The binder covers a largely helical surface of the TfoX/Sxy family DNA transformation protein from Oceanirhabdus seepicola, where a tyrosine and several aliphatic side chains lie among glutamates and arginines. It is an antibody Fv, with its heavy and light chains each numbered sequentially. All structures and effects on binding described here come from a prediction model, with no laboratory measurement behind them.

Target sequence: MNNLSKVVNIGKSLEEKLNKVGINSYEELKYLGTNEVIIRLKNEGLEPCLNMSYAIEGAIKGVRWHGLSEGEKKRVREIFERVSQ

Starting design: VH: QVQLLESGGKLVKPGGSLRLSCAASGFELDLYLLIWIRQAPGKGLEWISYINSDGGFTIYADSLMGRFTISRDNAKNSLYLQMNSLRTEDTAVYYCARADLYYYPASAGYERAEHWGQGTLVTVSS VL: DIVMTQSPLSLPVTPGEPASISCRSSQSSKNSRGRWNLEWYLQKPGQSPQLLIYLVSKRLSGVPDRFSGSGSGTDFTLKISRVEAEDAGVYYCMQSSIFPHTFGGGTKVEIK

Predicted complex (target, then binder):
Amino acid sequence: MNNLSKVVNIGKSLEEKLNKVGINSYEELKYLGTNEVIIRLKNEGLEPCLNMSYAIEGAIKGVRWHGLSEGEKKRVREIFERVSQ
Amino acid sequence: QVQLLESGGKLVKPGGSLRLSCAASGFELDLYLLIWIRQAPGKGLEWISYINSDGGFTIYADSLMGRFTISRDNAKNSLYLQMNSLRTEDTAVYYCARADLYYYPASAGYERAEHWGQGTLVTVSS
Amino acid sequence: DIVMTQSPLSLPVTPGEPASISCRSSQSSKNSRGRWNLEWYLQKPGQSPQLLIYLVSKRLSGVPDRFSGSGSGTDFTLKISRVEAEDAGVYYCMQSSIFPHTFGGGTKVEIK
């Protein structure tokens, strides 16, 4: 059973994008990590955005993405910007 | 130019500890997955450990029995392998490798080791 | 863990002739998505291993087209259509579908 639908911050649209890049479970999401997931979404042309990147990090950590610390957000933003160039 | 260079291999006694380093250049380490692979003298290759790009997830071969720890310091562009409780069977050349992942629709990403270091020799002997 | 068994262990080949190396897995081909991630590596004498083939049959850029990979289920094959002297070394298959990833035991190709 795909358990992404029960993960915080992961709605139907994000789940579909994750499935398209080969991520079908919370365990897969965790072992790849936010940086790799953003890279895959970009390379597949699924156009990740900054808010989606925060959603992924929050999902891995089990917190709503607005609950990420400023340091966590800064780290995610820096990776997102480098990948998006 | 992508380059990986292992260091720290030396002779240690059984039960000892040793830390290996892998210095990366020519790429941004924090965008890549990294692995350690070893090869005992005259033997085949053995995959031993994986670390994801931010260090938040690691996996080890069962044969290590929890004695090794992989880590990375992305600011220093370096990968590490801390080896504890060393045994004679840990004698090997240790390689670090950069994993480039691929995916195809409906499948997980795959590690493939395109870029390898030259290896560093660890000898565990009395 | 998945055991990858290679045969033959040693393969002497005359230059210009074909070579075939077998790799067999202890489990049928399943990751969580029903696909095998199988690679072939070559380790030339005194060198680090180099990747040749990934995803069963895809050649890495720069690998000569005399190398081809095939297979499904539990059985995989690396073929060299016309062996050259530079092809000497030990060939390893590796599955990267299920952690922990595992190498085959190796096949030594010798040019006679």
């Amino acid at each position: 059973m795909n358990n992404l639908s029960k993960v915080v911050n992961i709605g139907k649209s994000l789940e579909e994008k994750l499935n398209k890049v080969g991520i079908n479970s919370y365990e897969e999401l965790k072992y790849l990590g936010t940086n790799e997931v953003i890279i895959r979404l970009k390379n597949e042309g699924l156009e990740p955005c900054l808010n989606m990147s925060y959603a992924i990090e929050g999902a891995i950590k089990g917190v709503r993405w607005h609950g990420l610390s400023e340091g966590e957000k800064k780290r995610v933003r820096e990776i997102f910007e480098r990948v998006s160039q | 130019q992508v380059q990986l260079l292992e260091s720290g291999g030396k002779l240690v006694k059984p039960g000892g500890s040793l830390r290996l380093s892998c210095a990366a250049s020519g790429f941004e380490l924090d965008l890549y997955l990294l692995i350690w692979i070893r090869q005992a003298p005259g033997k085949g290759l053995e995959w031993i450990s994986y670390i994801n790009s931010d260090g938040g997830f690691t996996i080890y071969a069962d044969s290590l029995m929890g004695r090794f720890t992989i880590s990375r310091d992305n600011a220093k562009n370096s990968l590490y392998l801390q080896m504890n409780s060393l045994r004679t069977e840990d004698t090997a050349v240790y390689y670090c490798a950069r994993a480039d992942l691929y995916y195809y629709p409906a499948s997980a990403g795959y590690e493939r080791a395109e870029h390898w270091g030259q290896g560093t020799l660890v000898t565990v002997s009395s | 863990d998945i055991v990858m068994t290679q045969s033959p262990l040693s393969l002497p080949v005359t230059p210009g002739e074909p070579a075939s190396i077998s790799c067999r897995s202890s489990q049928s081909s399943k990751n969580s998505r029903g696909r095998w991630n199988l690679e072939w590596y070559l380790q030339k004498p005194g060198q680090s291993p180099q990747l040749l083939i990934y995803l069963v049959s895809k050649r890495l850029s720069g690998v000569p087209d005399r190398f081809s990979g095939s297979g499904s289920g539990t059985d995989f094959t690396l073929k060299i259509s016309r062996v050259e002297a530079e092809d000497a070394g030990v060939y390893y298959c590796m599955q990267s579908s299920i952690f922990p990833h595992t190498f085959g035991g190796g096949t030594k190709v010798e040019i006679k």

At the start, heavy Y50, N52 and F57 and light F99 gather around target Y31. Heavy E28 and D30 form salt bridges with target R82, while heavy Y103 lies against target V21, R40 and E44. Each variant is made from and compared with the reference, the best design so far.

## Variant 1: heavy G56S and L101F

Together, heavy G56S in CDR-H2 and L101F in CDR-H3 are expected to reduce affinity. In the reference, the glycine has no persistent contact and the leucine rests against target E36. The variant cannot be placed reliably on the target, so its contacts offer no explanation.

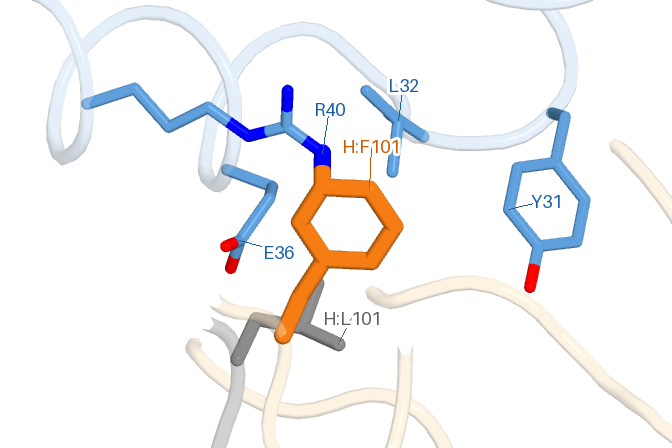
Heavy L101F is shown with the old side chain in gray, the new one in orange, and target Y31, L32, E36 and R40 in blue. Each close-up shows one of several predicted models, with close polar atoms joined by dashes; the text goes by what most predictions agree on, which may be fewer bonds.

## Variant 2: heavy G109E

Heavy G109E, in CDR-H3, is expected to reduce affinity. The glycine only grazes target R40. A glutamate might seem a natural partner for that arginine, but no dependable binding geometry emerges to support a salt bridge.

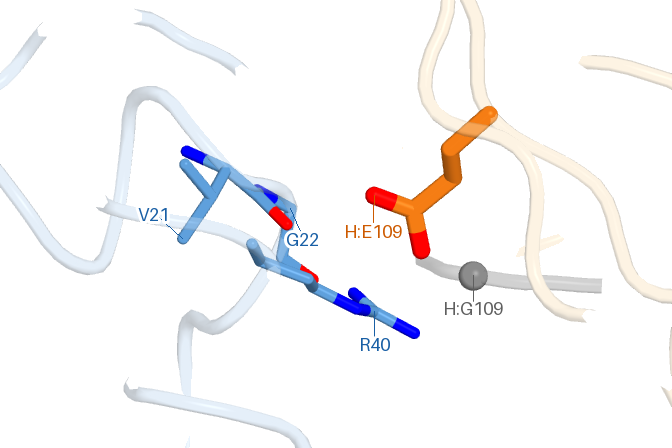
Heavy G109E is laid onto the reference pose beside target V21, G22 and R40.

## Variant 3: heavy D54R and G109P

Reduced affinity is expected when heavy D54R joins G109P. The CDR-H2 aspartate sits close to the like-charged target E57 but also pairs with target R75, so reversing its charge may trade one repulsion for another. Proline meanwhile restricts the CDR-H3 backbone. The modelled complex is uncertain, and either change could be responsible.

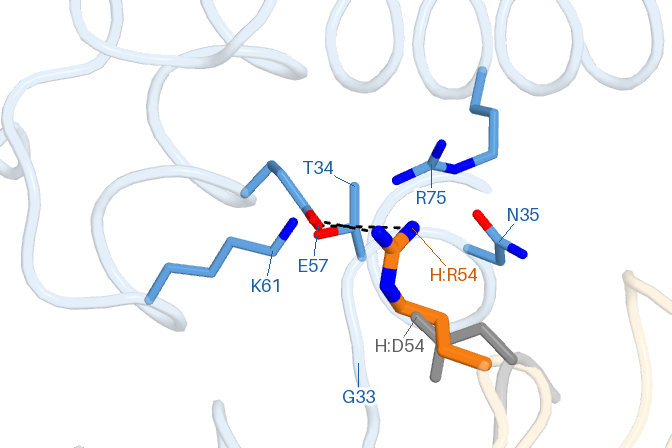
Heavy D54R appears with nearby target residues, including N35, E57, K61 and R75.

## Variant 4: heavy S53D

On its own, heavy S53D in CDR-H2 is expected to reduce affinity. The serine brushes target L32, N35 and E36. An added negative charge near that glutamate is plausibly unfavorable, although the aspartate's own contacts cannot be assigned.

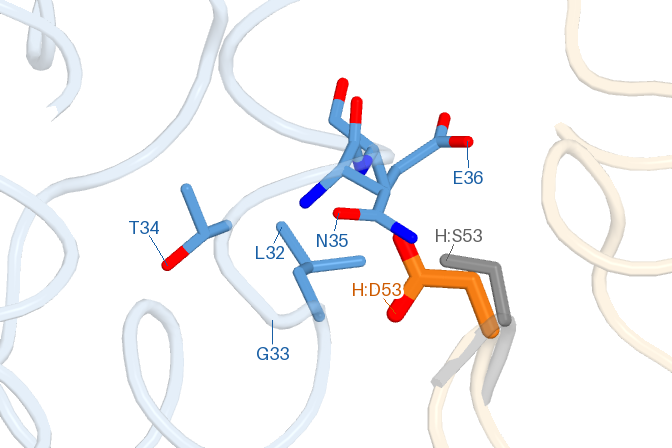
Heavy S53D is superimposed on the reference pose along target L32 through E36.

## Variant 5: heavy D54N and Y103L

Pairing heavy D54N with Y103L is expected to reduce affinity. Asparagine lacks the charge for the salt bridge to target R75. Leucine lacks both the ring that lies on target V21, R40 and E44 and a hydroxyl for hydrogen bonding to that glutamate. Either loss could matter, and the variant has no trustworthy placement.

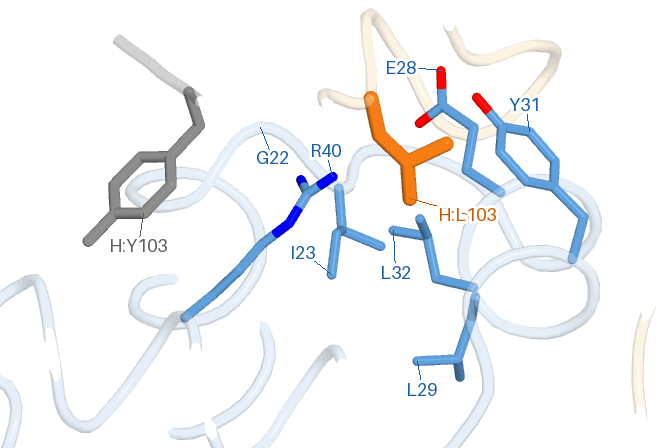
Heavy Y103L is laid onto the reference pose, with target G22, E28, Y31, L32 and R40 among the residues drawn.

## Variant 6: heavy F57L and L101Q

With heavy F57L and L101Q, the expectation is reduced affinity. The CDR-H2 phenylalanine lies against target K30 and Y31, and heavy L101 against target E36. The changes remove a flat aromatic face and make a hydrophobic contact polar. Poorer packing is a reasonable guess, but the structure is too uncertain to confirm it.

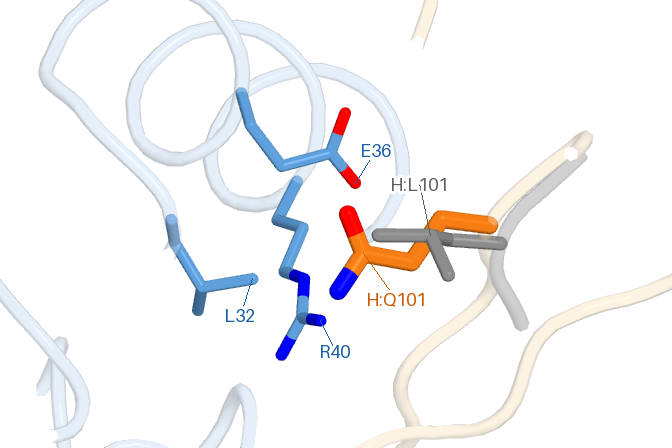
Heavy L101Q is overlaid on the reference pose near target L32, E36 and R40.

## Variant 7: heavy L101F

Taken alone, heavy L101F is expected to reduce affinity, so it is unfavorable here even without heavy G56S. The ring may fit poorly where leucine meets target E36 in the starting design, though no reliable complex is available to show this.

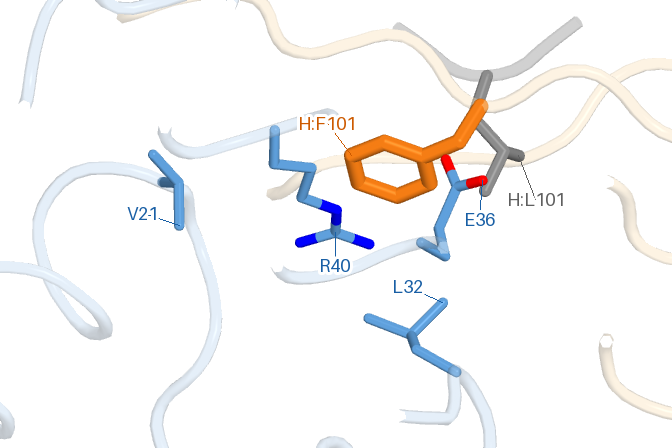
Heavy L101F is shown among target V21, L32, E36 and R40.

## Variant 8: heavy L33R and light F99Y

Heavy L33R in CDR-H1, combined with light F99Y in CDR-L3, is expected to reduce affinity. The leucine just reaches target E36, and the phenylalanine sits against target Y31. Arginine could in principle pair with the glutamate, and tyrosine keeps an aromatic ring, but the variant finds no convincing orientation. The effects cannot be separated.

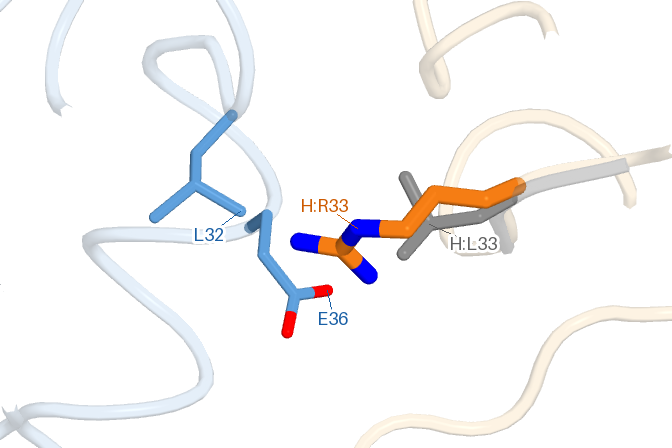
Heavy L33R is placed on the reference pose next to target L32 and E36.

## Variant 9: heavy N52V and Y103V

Heavy N52V and Y103V are jointly expected to reduce affinity. The CDR-H2 asparagine hydrogen bonds to the backbone of target Y31 and leans on target L32, while the tyrosine bonds to target E44. Valine's short, nonpolar side chain can supply neither bond, which may explain why this complex is poorly defined. The starting design is still the reference.

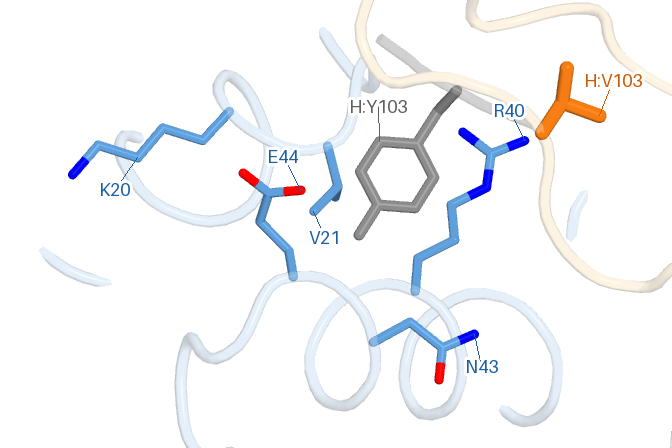
Heavy Y103V is laid onto the reference pose by target K20, V21, R40, N43 and E44.

## Variant 10: heavy F57Y and Y110G

Heavy F57Y with Y110G is expected to enhance affinity. Heavy Y57 preserves the packing against target K30 and Y31 and adds a hydrogen bond to target E27. In CDR-H3, glycine gives up only a glancing contact with target R40. The new hydroxyl is an attractive explanation, but removing a bulky ring could also help the loop settle. Both changes enter the reference.

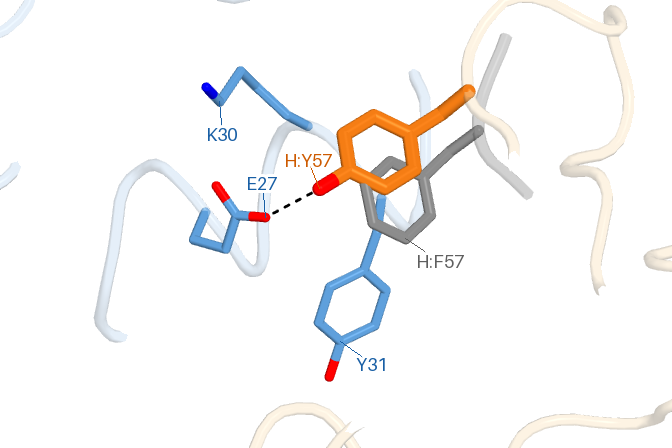
Heavy F57Y is shown with target E27, K30 and Y31.

## Variant 11: heavy G56S and G109N

Adding heavy G56S and G109N is expected to enhance affinity greatly. Neither glycine has a lasting target contact in the reference, and the serine gains none. The asparagine, however, hydrogen bonds to target R40 and the backbone of target G22, and rests against target Y31. Its amide can both donate and accept, which suits such mixed partners. Elsewhere, heavy E28 gains packing against target R82. The contacts point toward the asparagine, though an indirect role for the serine remains possible. Both changes are carried forward.

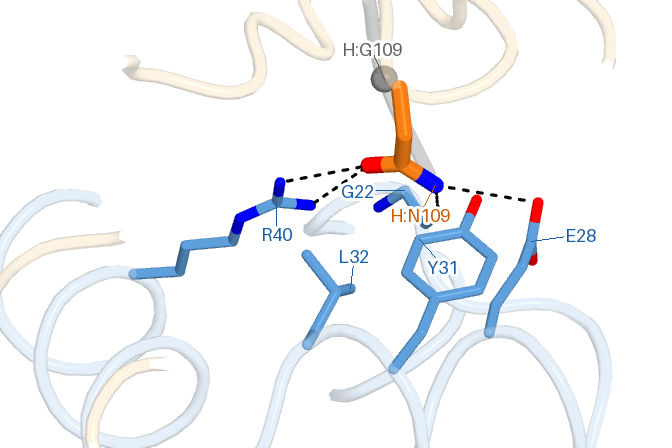
Heavy G109N appears among target G22, E28, Y31, L32 and R40.

## Variant 12: heavy Y57W and Y103Q

A large reduction in affinity is expected from heavy Y57W with Y103Q. Tryptophan is bulkier and has no hydroxyl to offer target E27, while glutamine removes the ring spanning target V21, R40 and E44. Either could disrupt the interface, and the new contacts cannot be established. The reference keeps both tyrosines.

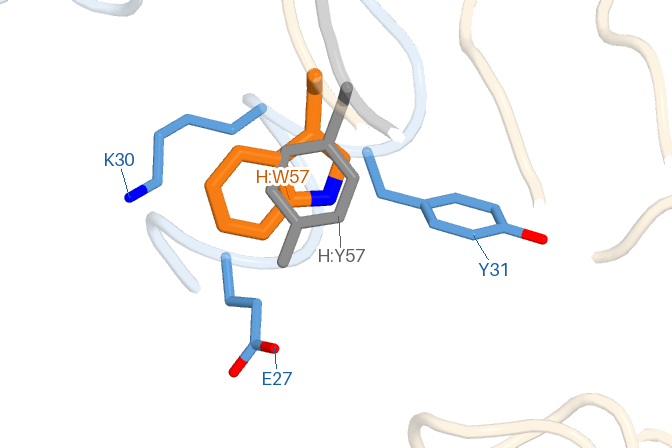
Heavy Y57W is drawn beside target E27, K30 and Y31.

## Variant 13: heavy L101F

In the current reference, heavy L101F is expected to enhance affinity. By now the leucine lies against target Y31 and L32, with a backbone hydrogen bond to target R40. Phenylalanine only skims those residues, so its own contacts do not explain the gain. However, heavy L33 now settles against target E36 and heavy Y50 against target Y31, suggesting a better fit nearby. The same change is unfavorable in the starting design, so its value appears to depend on the intervening changes. It joins the reference.

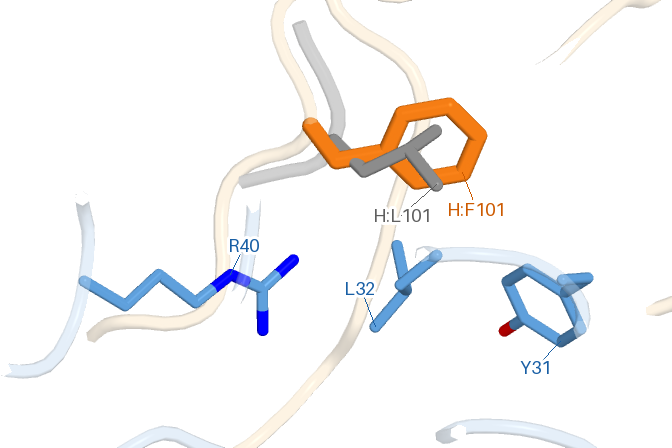
Heavy L101F is shown near target Y31, L32 and R40.

## Variant 14: heavy L33G

Heavy L33G is expected to reduce affinity. Removing the side chain abolishes its packing against target E36, and heavy Y103 also loses packing against target E44. Heavy F101 makes fuller contact with target Y31, but this apparently does not compensate. The leucine stays.

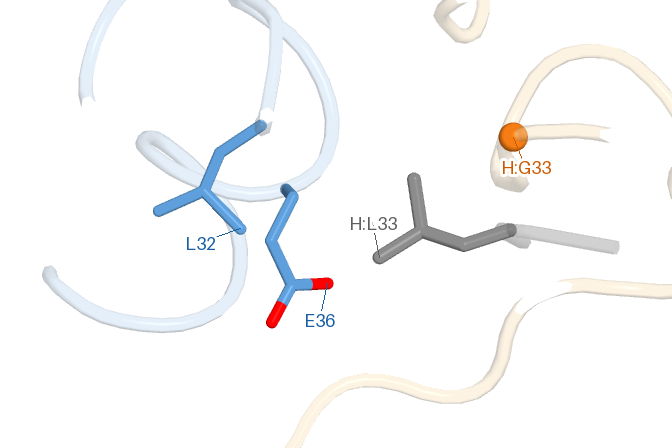
Heavy L33G is drawn with target L32 and E36.

## Variant 15: heavy N109P

For heavy N109P, sharply reduced affinity is expected. The reference asparagine hydrogen bonds to target E28, R40 and the backbone of G22, whereas proline merely rests against target E28 and R40. New packing of heavy F101 on target Y31 and heavy Y103 on target G22 does not offset this. The amide's bonds probably matter, although proline's rigidity may add to the cost. The change is dropped.

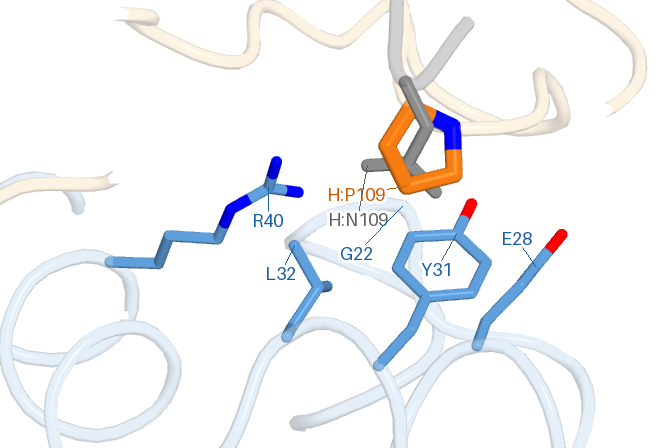
Heavy N109P is shown amid target G22, E28, Y31, L32 and R40.

## Variant 16: heavy Y57D

Heavy Y57D is expected to reduce affinity substantially. It removes the ring lying on target K30 and Y31 and puts a negative charge where the tyrosine hydrogen bonds to target E27. Lost packing and repulsion are both plausible, though the variant's position on the target is unresolved. The reference is unchanged.

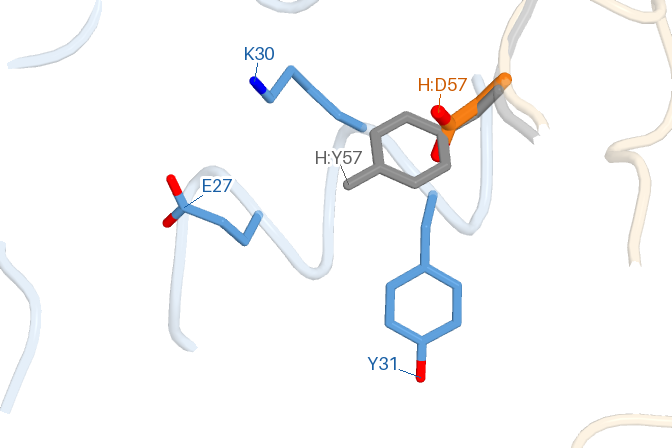
Heavy Y57D appears next to target E27, K30 and Y31.

## Variant 17: heavy D30V and F101N

Combining heavy D30V and F101N is expected to reduce affinity. In CDR-H1, valine keeps the backbone hydrogen bond to target N35 but exchanges the salt bridge with target R82 for packing against target I79. The asparagine lightly touches target L32, E36 and R40, much as phenylalanine does target Y31, L32 and R40. The lost charge pair or the lost ring could account for the result, and neither change is kept.

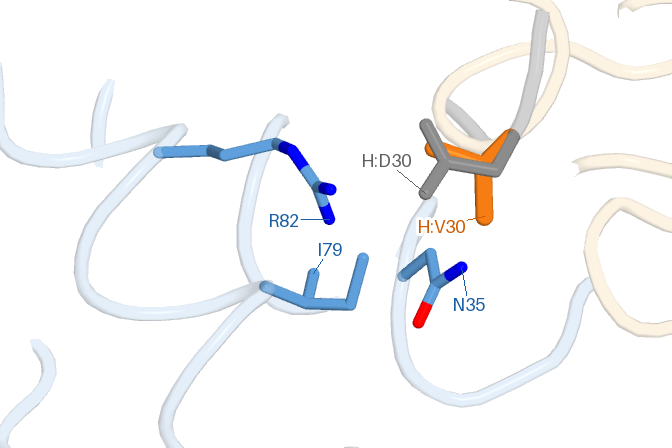
Heavy D30V is shown with target N35, I79 and R82.

## What the target wants

The best design overall is variant 13, carrying heavy G56S, F57Y, L101F, G109N and Y110G. Its interface is modelled with confidence, and together the changes are expected to enhance affinity greatly over the start.

Final design: VH: QVQLLESGGKLVKPGGSLRLSCAASGFELDLYLLIWIRQAPGKGLEWISYINSDGSYTIYADSLMGRFTISRDNAKNSLYLQMNSLRTEDTAVYYCARADFYYYPASANGERAEHWGQGTLVTVSS VL: DIVMTQSPLSLPVTPGEPASISCRSSQSSKNSRGRWNLEWYLQKPGQSPQLLIYLVSKRLSGVPDRFSGSGSGTDFTLKISRVEAEDAGVYYCMQSSIFPHTFGGGTKVEIK

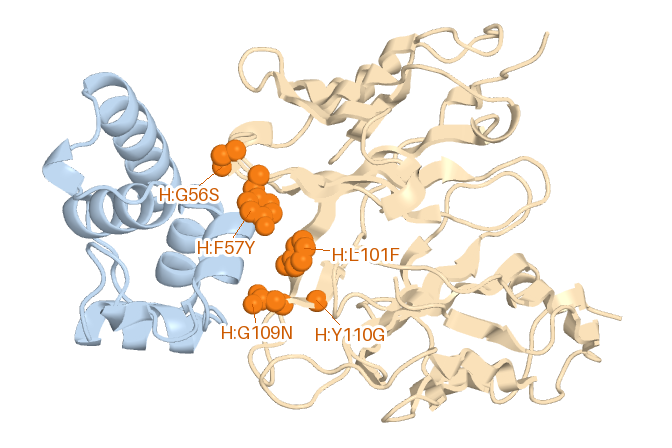
The whole final complex is shown with the target in pale blue, the binder in pale orange and the side chains that differ from the start as orange spheres.

The predictions favor aromatic packing around target Y31, supplied by heavy Y50 and Y57 and light F99. Tyrosine suits heavy 57 and 103, where it combines a broad packing face with a hydrogen bond to target E27 and E44, respectively. At heavy 109 they favor a neutral amide able to bond with target G22, E28 and R40.

Around this core, the favored design keeps acidic heavy E28 and D30 facing target R82, heavy L31 against target I39 and I79, and heavy L33 against target E36. Phenylalanine at heavy 101 is favored only with the other retained changes in place. The predictions argue against acidic side chains at heavy 53, 57 and 109, proline at heavy 109 and glycine at heavy 33. Replacing heavy Y103 also looks risky, although that evidence comes entirely from paired changes.